# Minibinder mutations against a Pentapetalae NAC domain-containing protein

Target sequence: MEDNNGIINDNKSRIPGFRFYPTEEELISFYLHNKLEGEREDLNRVINRVIPLLPIYEFNPWDLPRYSGVACQGDPEQCFFFIARQESEARGGRPSRLTESGYWKATGSPSYVYSSRNKIIGLKRTMVFYNGRAPHGTKTQWKMNEYKAIQGEPTTTPSATISHLPLVCFYNFITNNNYYYLP

Starting minibinder: MFDEFMELYEEMKKSDDPEAVKFFLRQFLRNLRATLDAPEVSEEAREEIRRFIREVLRALEEVERR

This is the structural model for those sequences.
Amino acid sequence: MEDNNGIINDNKSRIPGFRFYPTEEELISFYLHNKLEGEREDLNRVINRVIPLLPIYEFNPWDLPRYSGVACQGDPEQCFFFIARQESEARGGRPSRLTESGYWKATGSPSYVYSSRNKIIGLKRTMVFYNGRAPHGTKTQWKMNEYKAIQGEPTTTPSATISHLPLVCFYNFITNNNYYYLP
Amino acid sequence: MFDEFMELYEEMKKSDDPEAVKFFLRQFLRNLRATLDAPEVSEEAREEIRRFIREVLRALEEVERR
Repeated sequence: MEDNNGIINDNKSRIPGFRFYPTEEELISFYLHNKLEGEREDLNRVINRVIPLLPIYEFNPWDLPRYSGVACQGDPEQCFFFIARQESEARGGRPSRLTESGYWKATGSPSYVYSSRNKIIGLKRTMVFYNGRAPHGTKTQWKMNEYKAIQGEPTTTPSATISHLPLVCFYNFITNNNYYYLP
Repeated sequence: MFDEFMELYEEMKKSDDPEAVKFFLRQFLRNLRATLDAPEVSEEAREEIRRFIREVLRALEEVERR
């Protein structure tokens, strides 16, 4: 953990190994669910401090950790954000995943997230950041998972609903900083 | 370190939803226990982390009575 290398070197909350460790089920069924419902303002004040709302594409990925929630400050490997529908929706455009220095590219089709009871609860899309202009950018180590909640079985229920307020979790796998690990 | 736990705990105490509060506290407890297992943690920090664990366990008991 570097003292001036990141945005958070003077944060007194940093302890080696301390991290916010939600499961994917917890991210979707608790954090995203309560954020979308909006009914419990007291709970959402806590949730918003743990997972803030941020227009993440206005930043390059290396700047995102400085905006992390309270329990994630000082974490060199991950941060979590809610994102809203992009402002470009008023213009009828597609979501833009461009930043000042590069772009996010999906690594395949979305996959389902399952509860502990083997029910589909959400959709996960994994993206990798490329530095430079599309399509000729250079692949980086920055990786992002976008989570959306699903209500109803999407393969058998025509009324399945996908949320408009996705939860984003960033993973940064820096090969020269591999002191910690999730096997 | 302790300041961030106390801030979150004080905000959670304002909640009327004991299941949500227990959910937050269990996550925090999981993180504190994992931190104790990290080899780079000093003995002073370990003692403080153990104290925080006891406080979280006490808070869980209080919430479960509600």

Every structure and binding outcome here is a prediction from a modeled interface, not a measurement.

## L8E+F23V+R30H

The first template is the starting design, which has no reliable placement on the target, so its Leu8, Phe23 and Arg30 have no known partners. Mutating all three is a predicted loss. The variant also lacks a dependable pose, leaving no contacts to explain the result.

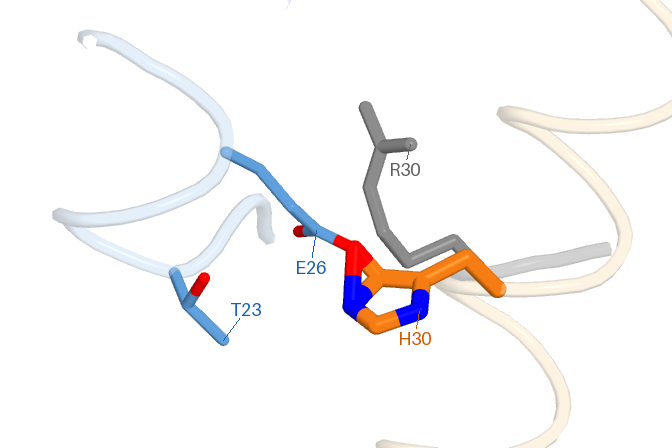
R30H near target Thr23 and Glu26, with the old binder overlaid on the new pose, the old side chain gray, the new one orange and target residues blue. Dashes in these pictures mark polar contacts in a single prediction; the text goes by what most predictions agree on, which may be fewer bonds.

## D3P+E10R+F52Y

Binder Asp3 and Glu10 in helix 1 and Phe52 in helix 3 likewise have no assignable contacts. Predicted binding is improved, and this variant becomes the template. It now has a defined pose, yet none of the new residues touches the target consistently. The benefit may be indirect, perhaps through the removal of negative charge.

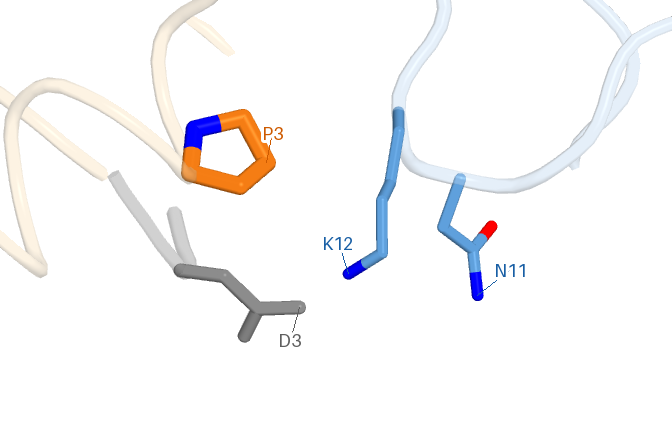
D3P with target Asn11 and Lys12.

## F5Y

Binder Phe5, in helix 1, rests against target Phe18, Phe20 and Ala71. With tyrosine, predicted binding is essentially unchanged, and the template keeps Phe5. The new ring still meets Phe18 and Ala71 but loses Phe20, suggesting that this greasy patch tolerates a hydroxyl without rewarding it.

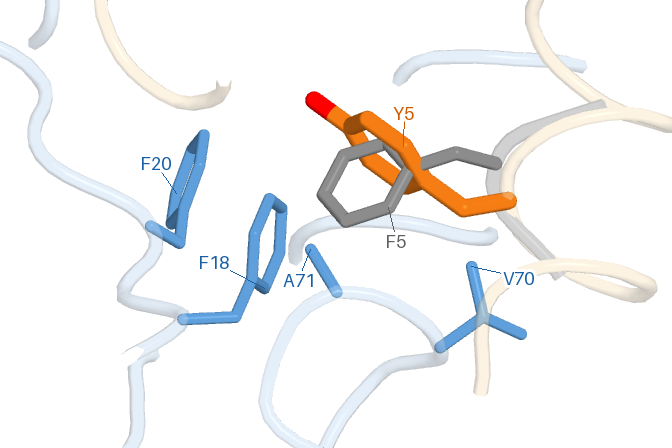
F5Y with target Phe18, Phe20, Val70 and Ala71.

## F2S+V41M+I49M

Binder Phe2 lies against target Ile15 and Phe18, the loop residue Val41 grazes target Pro16, and Ile49 in helix 3 also meets Ile15. The combination is expected to hurt and is dropped. No reliable pose remains. Trading a large hydrophobic ring for serine is a plausible cause, though either methionine could contribute.

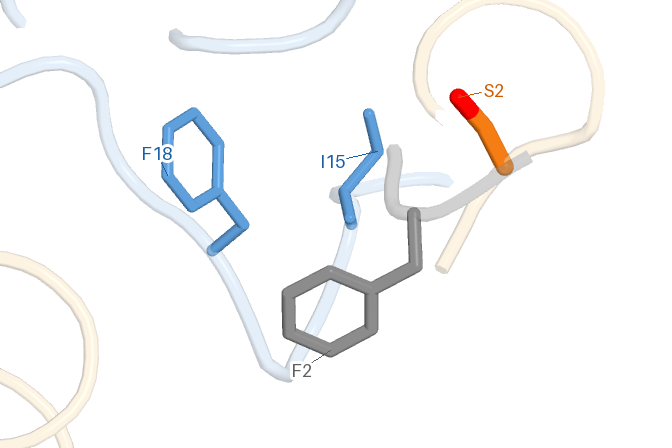
F2S with target Ile15 and Phe18.

## L8K

Binder Leu8, in helix 1, nestles against target Val46, Arg49 and Val70. Lysine brings a large predicted loss, so leucine stays. The variant has no dependable placement, probably because a charged group is costly to bury between valines, especially near an arginine of like charge.

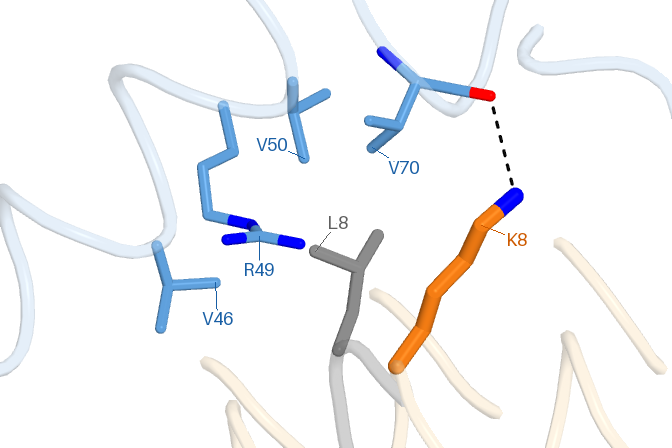
L8K with target Val46, Arg49, Val50 and Val70.

## A20D+Q27K+A45K

In helix 2, binder Ala20 contacts target Leu43, while Gln27 lies against target Glu26 and Tyr31 and hydrogen-bonds to the latter. Binder Ala45 only brushes target Ile15. Predicted binding is much weaker, and the template stands. The model no longer places the binder with confidence. Charges beside hydrophobic residues and disruption of the Tyr31 bond are both possible reasons.

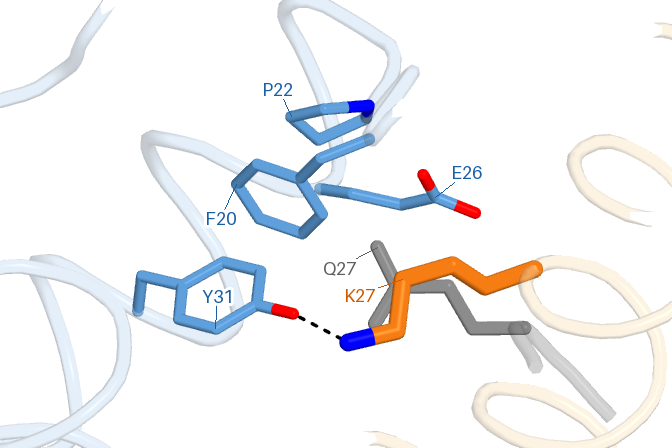
Q27K with target Phe20, Pro22, Glu26 and Tyr31.

## R30E

Binder Arg30, in helix 2, forms a salt bridge with target Glu26. The predicted effect of reversing its charge is negative, and arginine is retained. The pose becomes uncertain, as might be expected when an attractive pair turns into two neighboring acids.

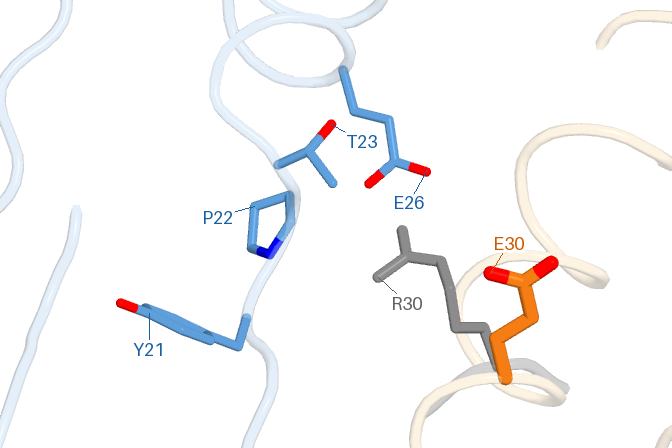
R30E with target Tyr21, Pro22, Thr23 and Glu26.

## E62R

Binder Glu62, late in helix 3, has no lasting contact with the target. Arginine gives a large predicted gain and joins the template. Arg62 itself only grazes target Asp3, but the pose shifts: binder Met1 and Glu4 gain contact with target Val50, and binder Leu8 with target Phe30. The better seating of helix 1 may matter more than the arginine's own contact, with the charge reversal possibly favoring that arrangement.

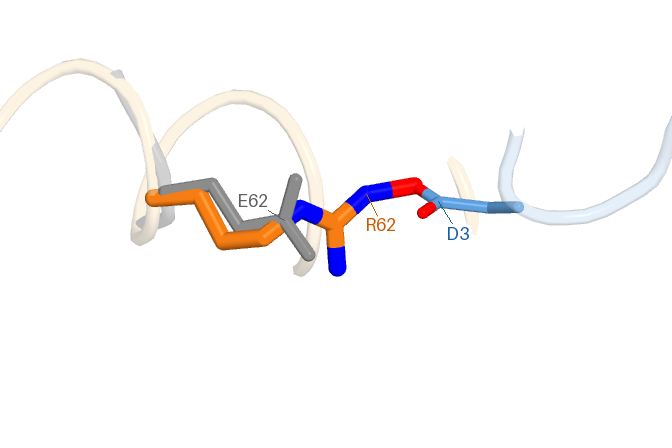
E62R with target Asp3, the old binder overlaid on the new pose.

## F23A

Binder Phe23, in helix 2, spreads across target Glu25, Glu26, Ser29 and Phe30. Predicted binding is reduced with alanine, which is not adopted. Ala23 makes no consistent contact, and a new hydrogen bond from binder Thr35 to the backbone of target Arg19 does not make up the difference. A methyl group is probably too short to reach this target helix.

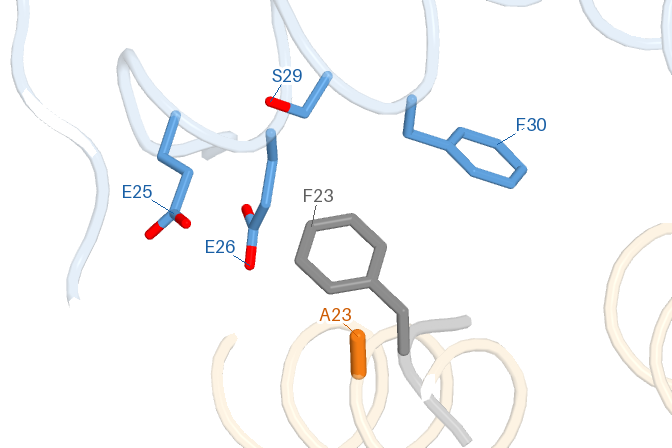
F23A with target Glu25, Glu26, Ser29 and Phe30.

## F2H+P3Y+R62Y

Binder Phe2 now sits against target Ser13, Ile15 and Phe18. Binder Pro3 lightly touches target Asn11 and Ser13, as Arg62 does target Asp3. Replacing the three is expected to hurt badly, and the template is kept.

His2 holds on to target Phe18 and picks up Arg14, but loses Ser13 and Ile15. Tyr3 meets target Asp10, Tyr62 finds no steady partner, and binder Phe23 slips off target Ser29. A more polar ring at position 2 and the missing charge at 62 could each contribute.

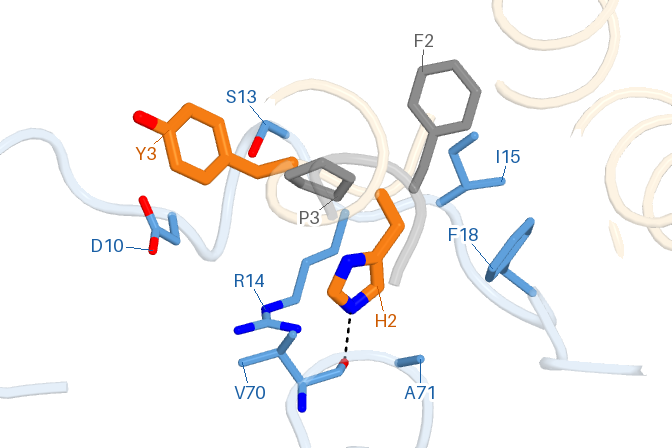
F2H and P3Y with target residues including Asp10, Arg14, Ile15 and Phe18.

## F2R+E55R+R62Q

Binder Phe2 and Arg62 start from those same contacts, while Glu55 in helix 3 touches target Ile8 and lies near the similarly charged Asp3. The result is a large predicted loss, and no mutation is kept. The variant has no trustworthy pose. Any relief of repulsion at position 55 may be outweighed by placing a charge against target Ile15 and Phe18, or by giving up Arg62.

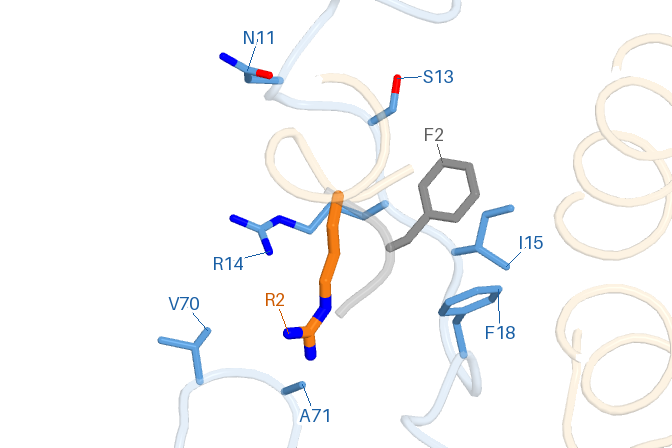
F2R with target residues including Ser13, Ile15 and Phe18, the variant overlaid on the template's pose.

## N31Q

Binder Asn31, in helix 2, leans on target Phe18. Lengthening it to glutamine has a positive predicted effect, and the variant becomes the template. Gln31 has the same partner, so the contacts do not explain the gain. The extra methylene may let the amide sit more comfortably along the target loop.

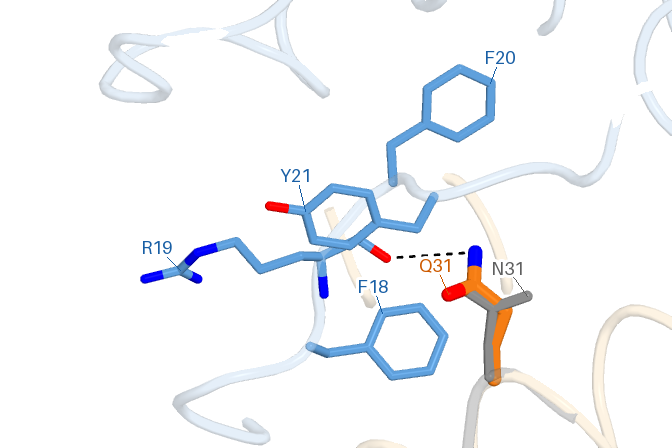
N31Q with target Phe18, Arg19, Phe20 and Tyr21.

## E4L+Q27E+R30P

Binder Glu4 lies on target Val46, Val50 and Val70, and Gln27 still touches target Glu26 and hydrogen-bonds to Tyr31. Binder Arg30 contacts target Thr23, bonds to the Tyr21 backbone and pairs with Glu26. Predicted binding is sharply reduced, so the template is unaltered.

No credible pose survives. Proline removes the salt bridge and probably distorts helix 2, while Glu27 would put an acid beside target Glu26. Leucine might suit the valines, but its own effect cannot be separated out.

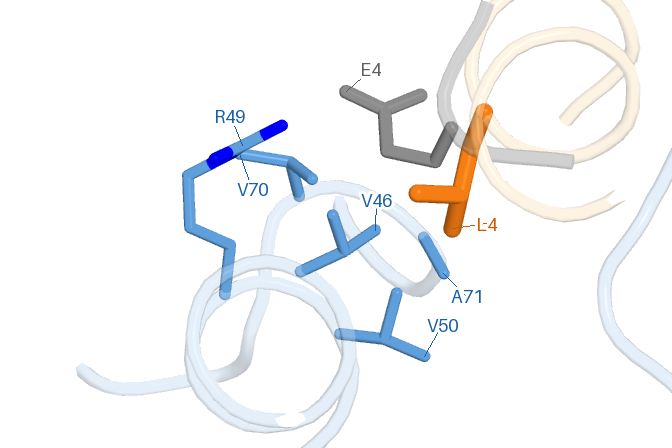
E4L with target Val46, Arg49, Val50, Val70 and Ala71, the variant overlaid on the template's pose.

## F24L

Binder Phe24, in helix 2, packs against target Phe30. Leucine is expected to hurt, and phenylalanine remains. Leu24 still reaches Phe30, and binder Gln31 gains a hydrogen bond to the backbone of target Tyr21, but binder Glu11 loses a backbone hydrogen bond with target Arg40. The larger ring may fill this space better and help hold the neighboring contacts in place.

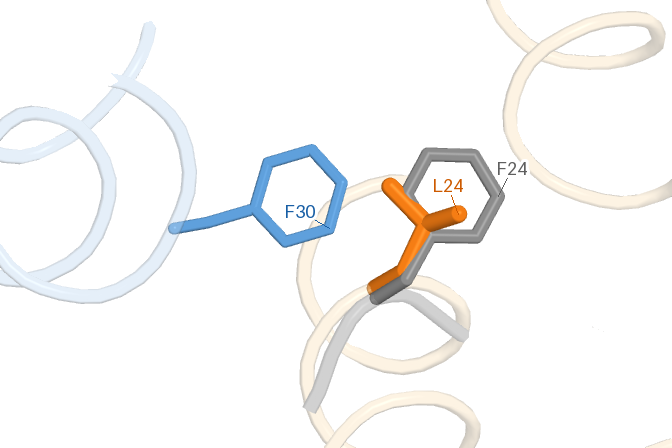
F24L with target Phe30.

## M6L+P18K+F23V

Binder Met6 touches target Asp10, Pro18 at the start of helix 2 has no regular partner, and Phe23 covers target Glu25, Glu26, Ser29 and Phe30. Predicted binding is stronger, and all three mutations are carried forward.

Leu6 and Lys18 make no steady contacts, and Val23 keeps only Glu26. Elsewhere, binder Glu11 gains a salt bridge with target Arg40, and binder Asp17 hydrogen-bonds to target His33, although it also nears the acidic Glu37. Binder Arg30 loses target Thr23, and Tyr52 loses target Ile8. The new polar links may account for the gain, but no single mutation can be credited. F23V also appeared in the first variant, a predicted loss, so its value may depend on context.

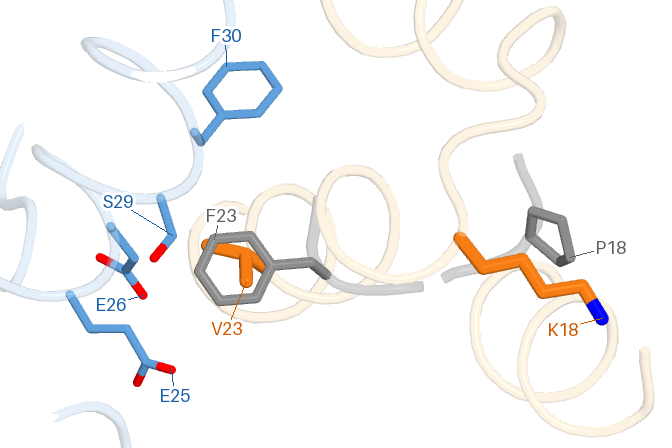
F23V and P18K with target Glu25, Glu26, Ser29 and Phe30.

## The resulting design

That last variant is the best overall. It carries D3P+M6L+E10R+P18K+F23V+N31Q+F52Y+E62R, with a confidently modeled interface and much stronger predicted binding than the starting design.

Final sequence: MFPEFLELYREMKKSDDKEAVKVFLRQFLRQLRATLDAPEVSEEAREEIRRYIREVLRALERVERR

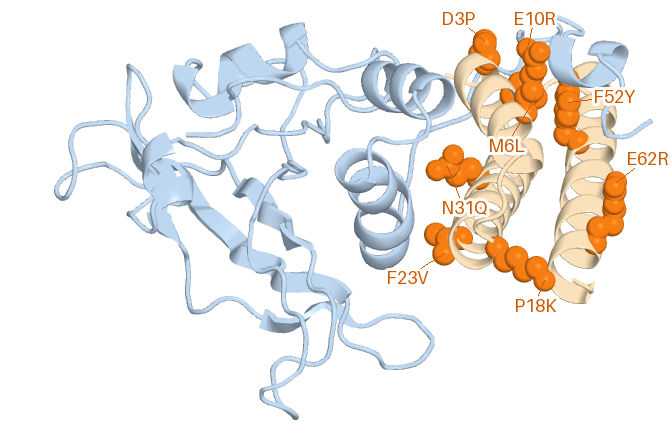
The final complex, with the target pale blue, the binder pale orange and side chains that differ from the start as orange spheres.

## What the predictions favor

The modeled interface rests on binder helices 1 and 2 covering two hydrophobic regions. Target Ile15, Phe18 and Phe20 are shared among binder Met1, Phe2, Phe5, Phe28, Leu32 and Ile49. Target Phe30, Leu43 and Val46 are covered by binder Leu8, Met12 and Phe24. The predictions favor leucine over lysine at 8, phenylalanine over leucine at 24, and either phenylalanine or tyrosine at 5. Every variant replacing Phe2 is a predicted loss, though none tests it alone.

Polar contacts border this packing. Binder Arg30 pairs with target Glu26, Gln27 hydrogen-bonds to target Tyr31, and Gln31, preferred over asparagine, bonds to the backbone of target Arg19 and Tyr21 in the final model. Binder Glu7, Glu11 and Glu19 meet target Arg49, Arg40 and Arg117, respectively, although none is tested by mutation. At position 62, arginine is strongly favored over glutamate despite its slight contact.

The predictions argue against a charge at binder position 8, an acid at 30 and alanine at 23, where valine is accommodated in the final combination. On the weaker evidence of combined mutations, they also discourage polar residues at 2, charges at 27 and proline within helix 2.